# Designing a minibinder for a bacterial YdhG-like protein

The target is a bacterial YdhG-like domain-containing protein.

Target sequence: MEAAPDPAGASAPGAPPDVTAPEGKGGSPGIDPGTAAVDAFIAGYPPKTRGLLEELRALIRENAPGAAEKISYGIPTFTLNGNLVHFSGYERHIGFYPGSEGISAFEAELAGYKRAKGSVRFPVDRPLPRDLIARIVRFRVGQNRAKQKR

Starting binder: SLKAAELFFEDYEEGAKQQKYSEKVIEKLKALRKEEVKQIKENPSLLEGSDLEELFMERAEKIFKEYEEEQARQ

Modelled complex:
């Protein structure tokens, strides 16, 4: 029952979505409401920010095999045995939300960025720190997989 | 710090506006932020709590879900 906003509210048109995406890109065209909701969320941004959001999204996917995505807490969320990371775009920055342990484990490397306890801001006028992001995501994956072994 | 926590809270309001949530939702998020800031000022040890931002996210999610359920009943 989870996806109350997906079928109705987000960018899902009242008309059916295009019944076909271009076929076969990276696998099955199957309908995944969570992925569609994140697509619609990102599509609403200006081109520069949208490009950075898709880059961040791709980095998370590459480093979290098996994670699913959806809109939770009003923002794109990846899950893998629970919440993994969240992210969003703003006027002058990207917000990346790996949680307090994801921030504290990489504190020294994040020192040049503005941070809250569980989040970090990446300015839109600079490249994303791709290797750092990948390592943070893999750290969080390791934590979530450890919980699953119960 | 309080300033870092406010950065986190402010992102939520900006994001909700960008995603065109109703003014009711925006006002509820503002009220939530103001209440959290007030409590932190009255008891700064809350900044040491490991779950401050997670609790804010959970409370914000409740606001979003209640709005979506209300829309579904129309």
């Amino acid at each position: 029952m989870e996806a109350a906003p997906d079928p109705a509210g987000a960018s899902a048109p009242g008309a059916p979505p295009d019944v076909t995406a271009p076929e076969g890109k990276g696998g099955s065209p199957g309908i995944d409401p969570g992925t569609a909701a994140v697509d619609a969320f990102i599509a609403g941004y200006p081109p520069k920010t949208r490009g950075l959001l898709e880059e961040l999204r791709a980095l998370i996917r590459e480093n979290a095999p098996g994670a699913a995505e959806k809109i939770s807490y009003g923002i794109p969320t990846f899950t893998l045995n629970g919440n993994l990371v969240h992210f969003s775009g703003y006027e002058r920055h990207i917000g990346f939300y790996p949680g307090s342990e994801g921030i504290s484990a990489f504190e020294a490397e994040l020192a040049g960025y503005k941070r809250a306890k569980g989040s970090v801001r990446f300015p839109v006028d600079r490249p994303l720190p791709r290797d750092l992001i990948a390592r943070i995501v893999r750290f969080r994956v390791g934590q979530n997989r450890a919980k699953q072994k119960r | 710090s309080l300033k870092a926590a406010e950065l986190f809270f402010e992102d939520y309001e900006e994001g909700a506006k960008q995603q065109k949530y109703s003014e009711k939702v925006i006002e509820k998020l503002k009220a939530l932020r103001k209440e959290e800031v007030k409590q932190i000022k009255e008891n700064p040890s809350l900044l040491e709590g490991s779950d401050l931002e997670e609790l804010f996210m959970e409370r914000a999610e409740k606001i979003f879900k209640e709005y979506e359920e209300e829309q579904a009943r129309q």

All structures and outcomes here are computed, not measured by experiment.

## Round 1: F8Q

For binding, is F8Q an improvement or a regression from the starting design?

Prediction: A large regression. Binder F8, in helix 1, rests against target Y97 and A116, and with glutamine the binder cannot be placed reliably. This patch probably needs a large nonpolar side chain, so F8 stays.

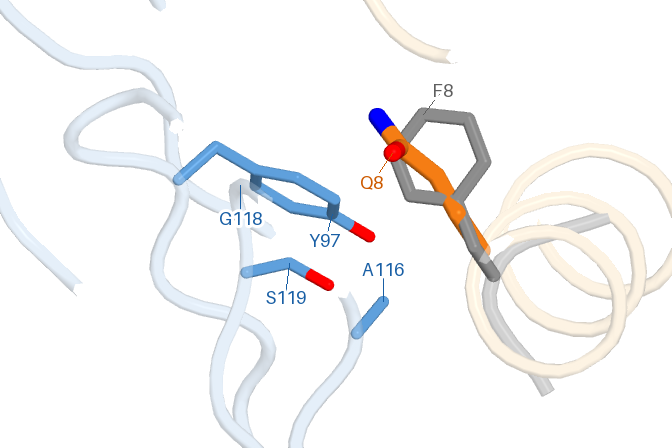
F8Q beside target Y97 and A116, with the old side chain gray, the new one orange and target residues blue. Throughout, dashed lines are the polar contacts of just the one model drawn; a bond that most other predictions lack is treated as absent in the text.

## Round 2: Q18F

Does Q18F reduce the binder's affinity for the target?

Prediction: No, affinity should stay about the same. In helix 1, binder Q18 touches target Y45. Phenylalanine keeps that contact and reaches target Y90 and E91, while binder F8 picks up target S119. The added contacts bring no clear advantage, and Q18 stays.

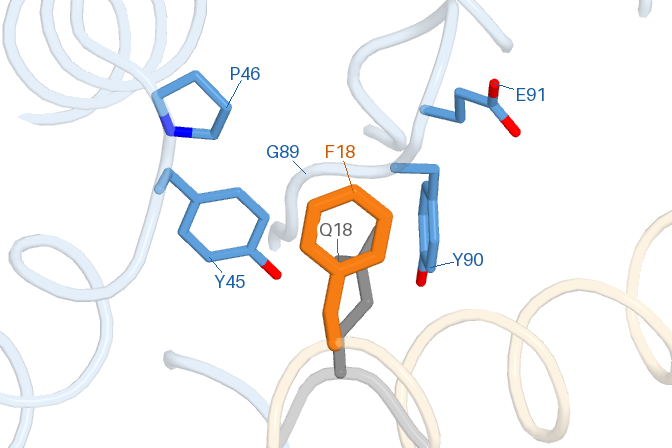
Q18F with target Y45, Y90 and E91.

## Round 3: G15L

What is G15L likely to do to binding?

Prediction: Likely enhance it greatly. Binder G15, in helix 1, only grazes target Y90, whereas leucine settles against target F41 and I75. Filling this hydrophobic space, with a residue that also suits a helix, seems to outweigh a lost backbone hydrogen bond from binder G49 to target K117. G15L is carried forward.

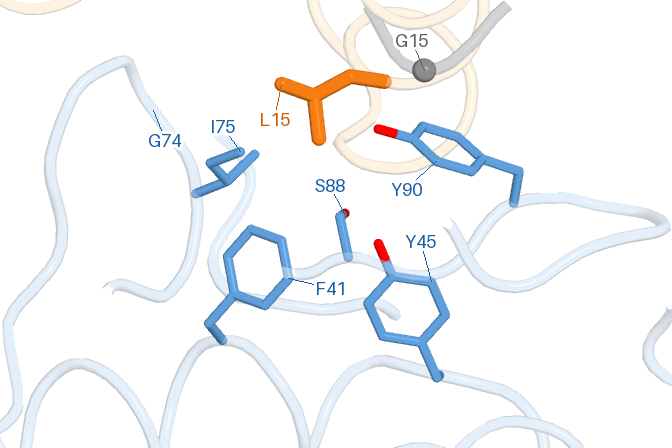
G15L with target F41, I75 and Y90.

## Round 4: Q19T

Would you call Q19T a gain or a loss for binding?

Prediction: Seemingly a loss. Binder Q19, in helix 1, lies against target F41. Threonine makes no lasting contact, and binder Q18 also lets go of target Y45. The shorter, branched side chain probably cannot span the gap, so Q19 stays.

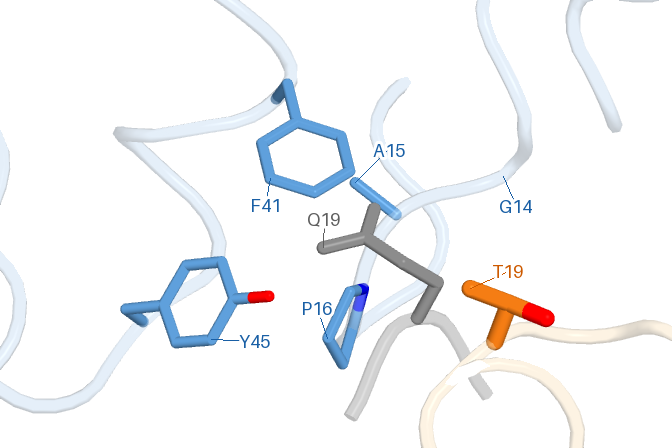
Q19T near target F41 and Y45.

## Round 5: Y21I

The Y21I variant and the best design so far bind about equally: true or false?

Prediction: False; the variant should bind far worse. Binder Y21 sits in a loop with no persistent target contact, yet isoleucine leaves the model without a dependable bound arrangement. The contacts do not explain this result. Y21 is kept.

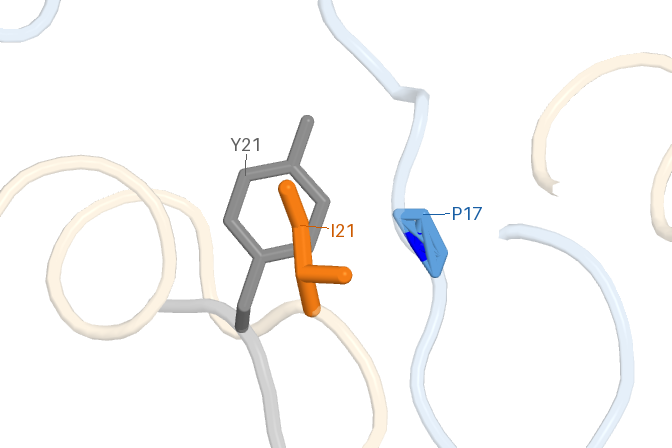
Y21I shown with target P17.

## Round 6: E58G

Might the E58G variant be expected to bind more poorly?

Prediction: No; it should bind better. Binder E58, in helix 4, leans on target Y73, which glycine only brushes. The binder shifts on the target, and its E54 gains a hydrogen bond to Y73. Glycine usually destabilizes a helix, but removing the side chain may allow a better fit around this tyrosine. E58G joins G15L.

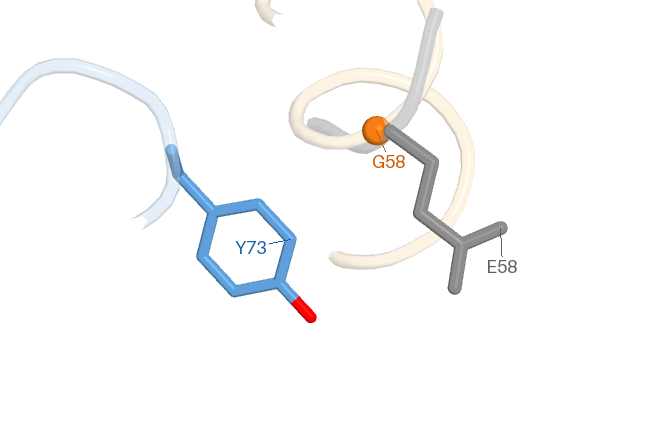
E58G beside target Y73.

## Round 7: E61R

Is E61R an improvement or a regression in binding over the best design so far?

Prediction: A large regression. Binder E61, in helix 4, touches target Y73 and hydrogen-bonds to its backbone. Arginine keeps the contact but loses the bond, plausibly because its side chain cannot replace glutamate as an acceptor. The binder also moves, bringing its E14 near the likewise negative target E91. E61 stays.

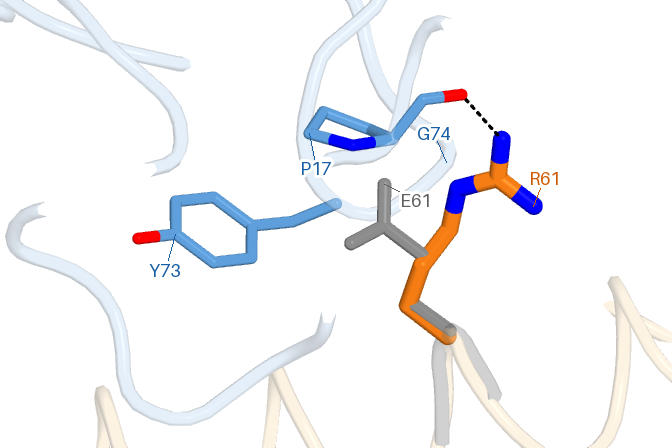
E61R near target Y73 and G74, with the old binder laid onto the new pose.

## Round 8: E54M

Does E54M lower the binder's affinity?

Prediction: Yes, it lowers the computed affinity. Binder E54, in helix 4, hydrogen-bonds to target Y73. Methionine lies against that tyrosine without the bond, which suggests that nonpolar contact is a poor substitute here. E54 is kept.

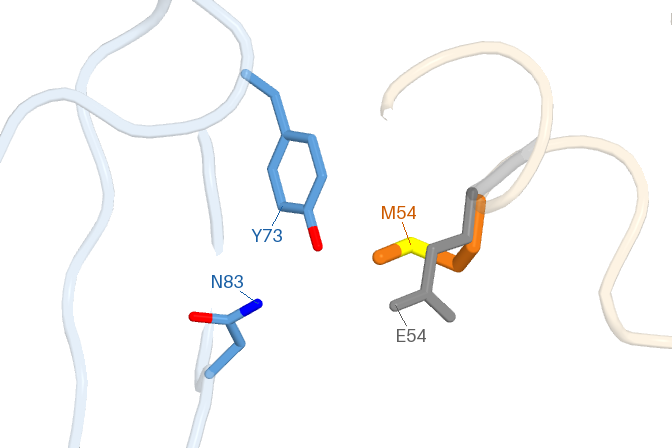
E54M with target Y73 and N83.

## Round 9: L7E

What effect is L7E likely to have on binding?

Prediction: It is likely to enhance it. Binder L7, in helix 1, rests on target R121 and bonds to it through the binder's backbone. Glutamate keeps that hydrogen bond and adds a salt bridge to target K114, so a negative charge appears to suit this basic patch.

Elsewhere, binder E53 gains contact with target A116 and a hydrogen bond to S119. Against this, binder D11 loses its bond to target Y97, and binder E14 approaches the like-charged target E91. L7E is carried forward with G15L/E58G.

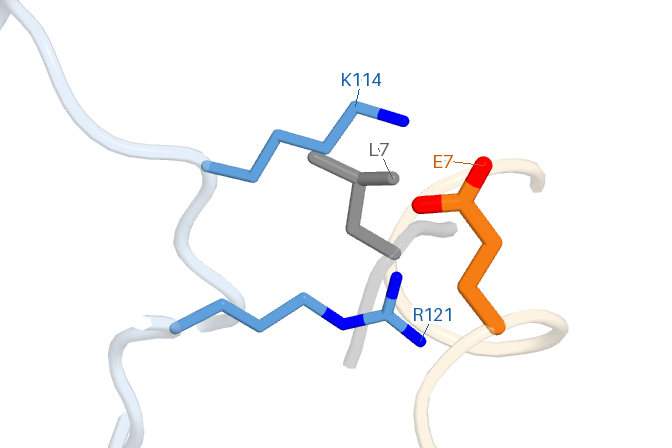
L7E with target K114 and R121.

## Round 10: Q19K

In your view, is Q19K a gain or a loss for binding?

Prediction: Seemingly neither; a wash. Binder Q19 touches target F41, while lysine instead meets target G74 and hydrogen-bonds to its backbone. Unlike threonine, lysine is long enough to reach the target, which may matter more here than the particular partner. Q19 stays.

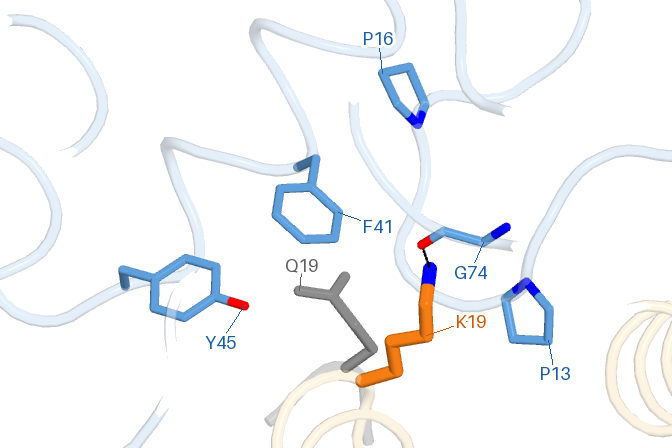
Q19K with target F41 and G74.

## Round 11: S50D

True or false: the S50D variant binds about as well as the best design so far?

Prediction: True, similar binding is expected. Binder S50, in a loop, skims target S100 and K117. Aspartate forms a hydrogen bond to the first and a salt bridge to the second, but binder E53 loses its bond to the K117 backbone. These effects may cancel, and S50 stays.

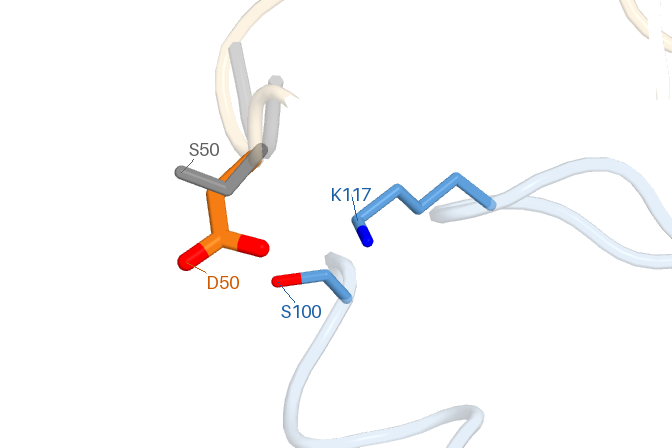
S50D with target S100 and K117.

## Round 12: E61Y

Should we expect the E61Y variant to bind more poorly?

Prediction: Yes, poorer binding is expected. Tyrosine covers target Y73 and G74 but lacks the bond from binder E61 to the Y73 backbone, and binder F64 loses contact with G74. Arginine gives up the same hydrogen bond, strengthening the inference that it matters. E61 is kept.

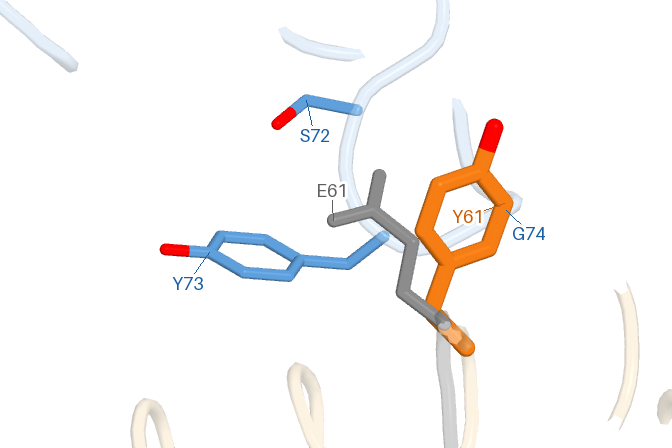
E61Y with target S72, Y73 and G74.

## Round 13: Y12M

In terms of binding, is Y12M a step forward or back?

Prediction: A large step back. Binder Y12, in helix 1, hydrogen-bonds to the backbone of target Y73, whereas methionine makes only glancing contact with target Y90 and Y97. Binder E54 also parts from target Y73, and binder F8 from target S119. Y12 may therefore help seat both helices, and it stays.

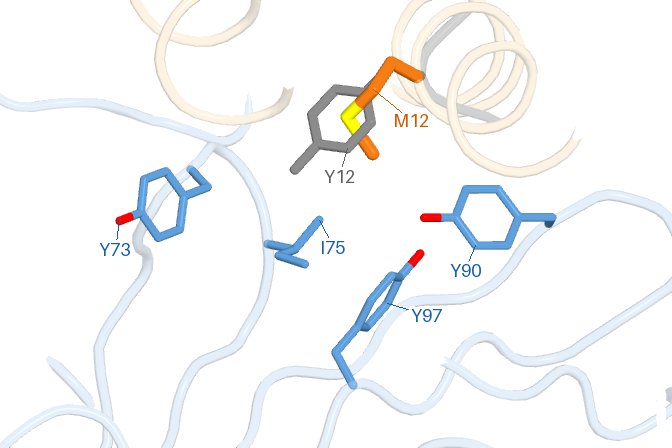
Y12M with target Y73, Y90 and Y97.

## Round 14: Y12E

Does Y12E weaken the binder's hold on the target?

Prediction: Yes, modelled affinity falls sharply. Glutamate loses the bond to target Y73 and finds no stable partner. Binder E7 loses its backbone bond to target R121, and binder F8 and E53 leave target S119 and A116, respectively. New contacts from binder M57 to target Y97 and binder F64 to target Y73 do not compensate. Like methionine, glutamate seems unable to replace a hydroxyl held on a rigid ring. Y12 stays.

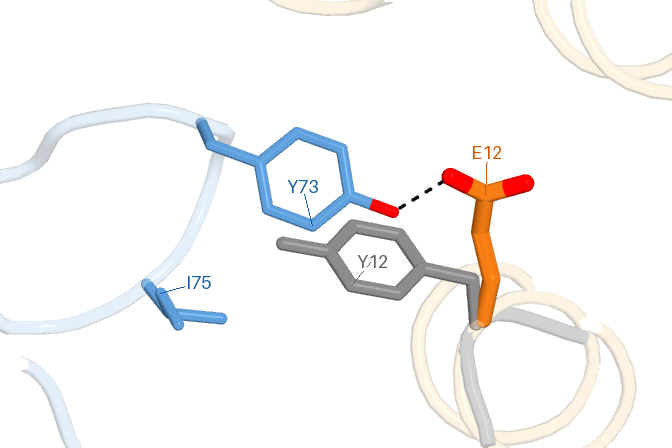
Y12E with target Y73 and I75.

## Round 15: L15Y

What is L15Y likely to do to binding?

Prediction: Likely diminish it greatly. Binder L15 fits against target F41 and I75, but tyrosine yields no trustworthy model of the complex. The space that glycine leaves empty is probably too tight or too nonpolar for tyrosine. L15 is kept.

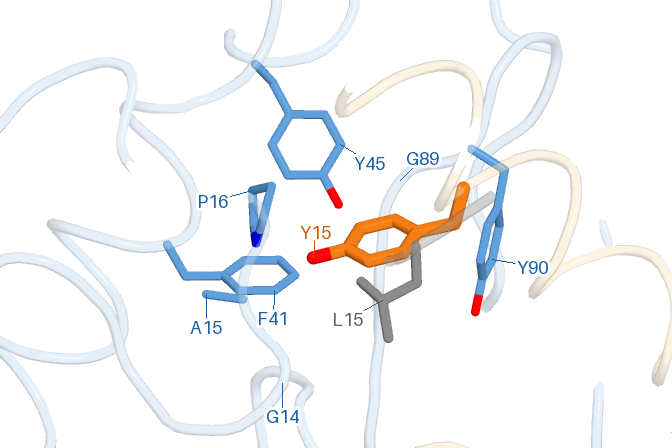
L15Y with target F41, Y45 and Y90.

## Round 16: Q71M

Would you judge Q71M a gain or a loss for binding?

Prediction: Seemingly neither. At binder position 71, in helix 4, neither glutamine nor methionine engages the target consistently, which may be why the change matters little. Binder E53 gains a hydrogen bond to the backbone of target S119 without evident benefit. Q71 stays.

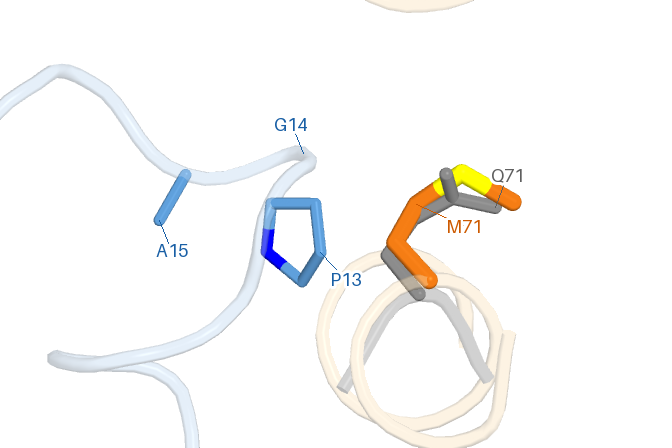
Q71M shown with target P13, G14 and A15.

## What this target wants from a binder

The best design overall is L7E/G15L/E58G, which has a confidently modelled interface and is predicted to bind far better than the start.

Final binder: SLKAAEEFFEDYEELAKQQKYSEKVIEKLKALRKEEVKQIKENPSLLEGSDLEELFMGRAEKIFKEYEEEQARQ

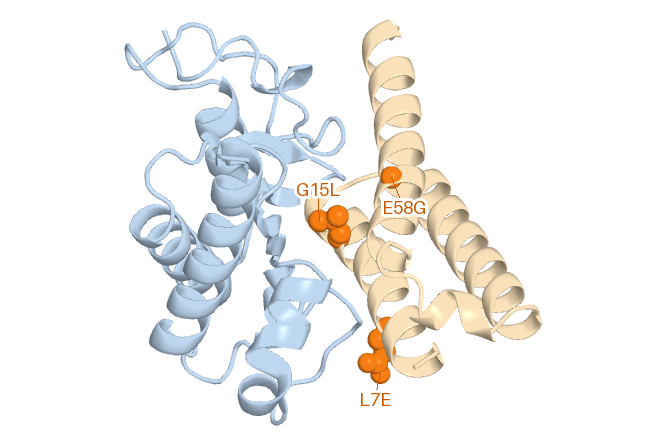
The whole final complex, with the target pale blue, the binder pale orange and the changes L7E/G15L/E58G as orange spheres.

Along binder helix 1, the predictions favor aromatic F8 against target Y97 and S119, Y12 bonded to the backbone of target Y73, and a medium-sized hydrophobe, L15, against target F41 and I75. Acidic binder residues E7 and D11 pair with target K114 and R121, respectively. A long polar side chain, glutamine or lysine, suits binder position 19.

Along binder helix 4, they favor a close fit around target Y73, with hydrogen bonds from binder E54 and E61 and glycine over glutamate at 58. Binder M57 also touches this tyrosine, and binder E53 holds the target loop from A116 to S119, though these two, like D11, are never varied.

The predictions argue against replacing binder F8, Y12 or the loop residue Y21, putting glycine or tyrosine at 15 or threonine at 19, and trading the hydrogen bonds to target Y73 for simple contact. Extra contacts alone, as at binder positions 18 and 50, need not improve predicted binding.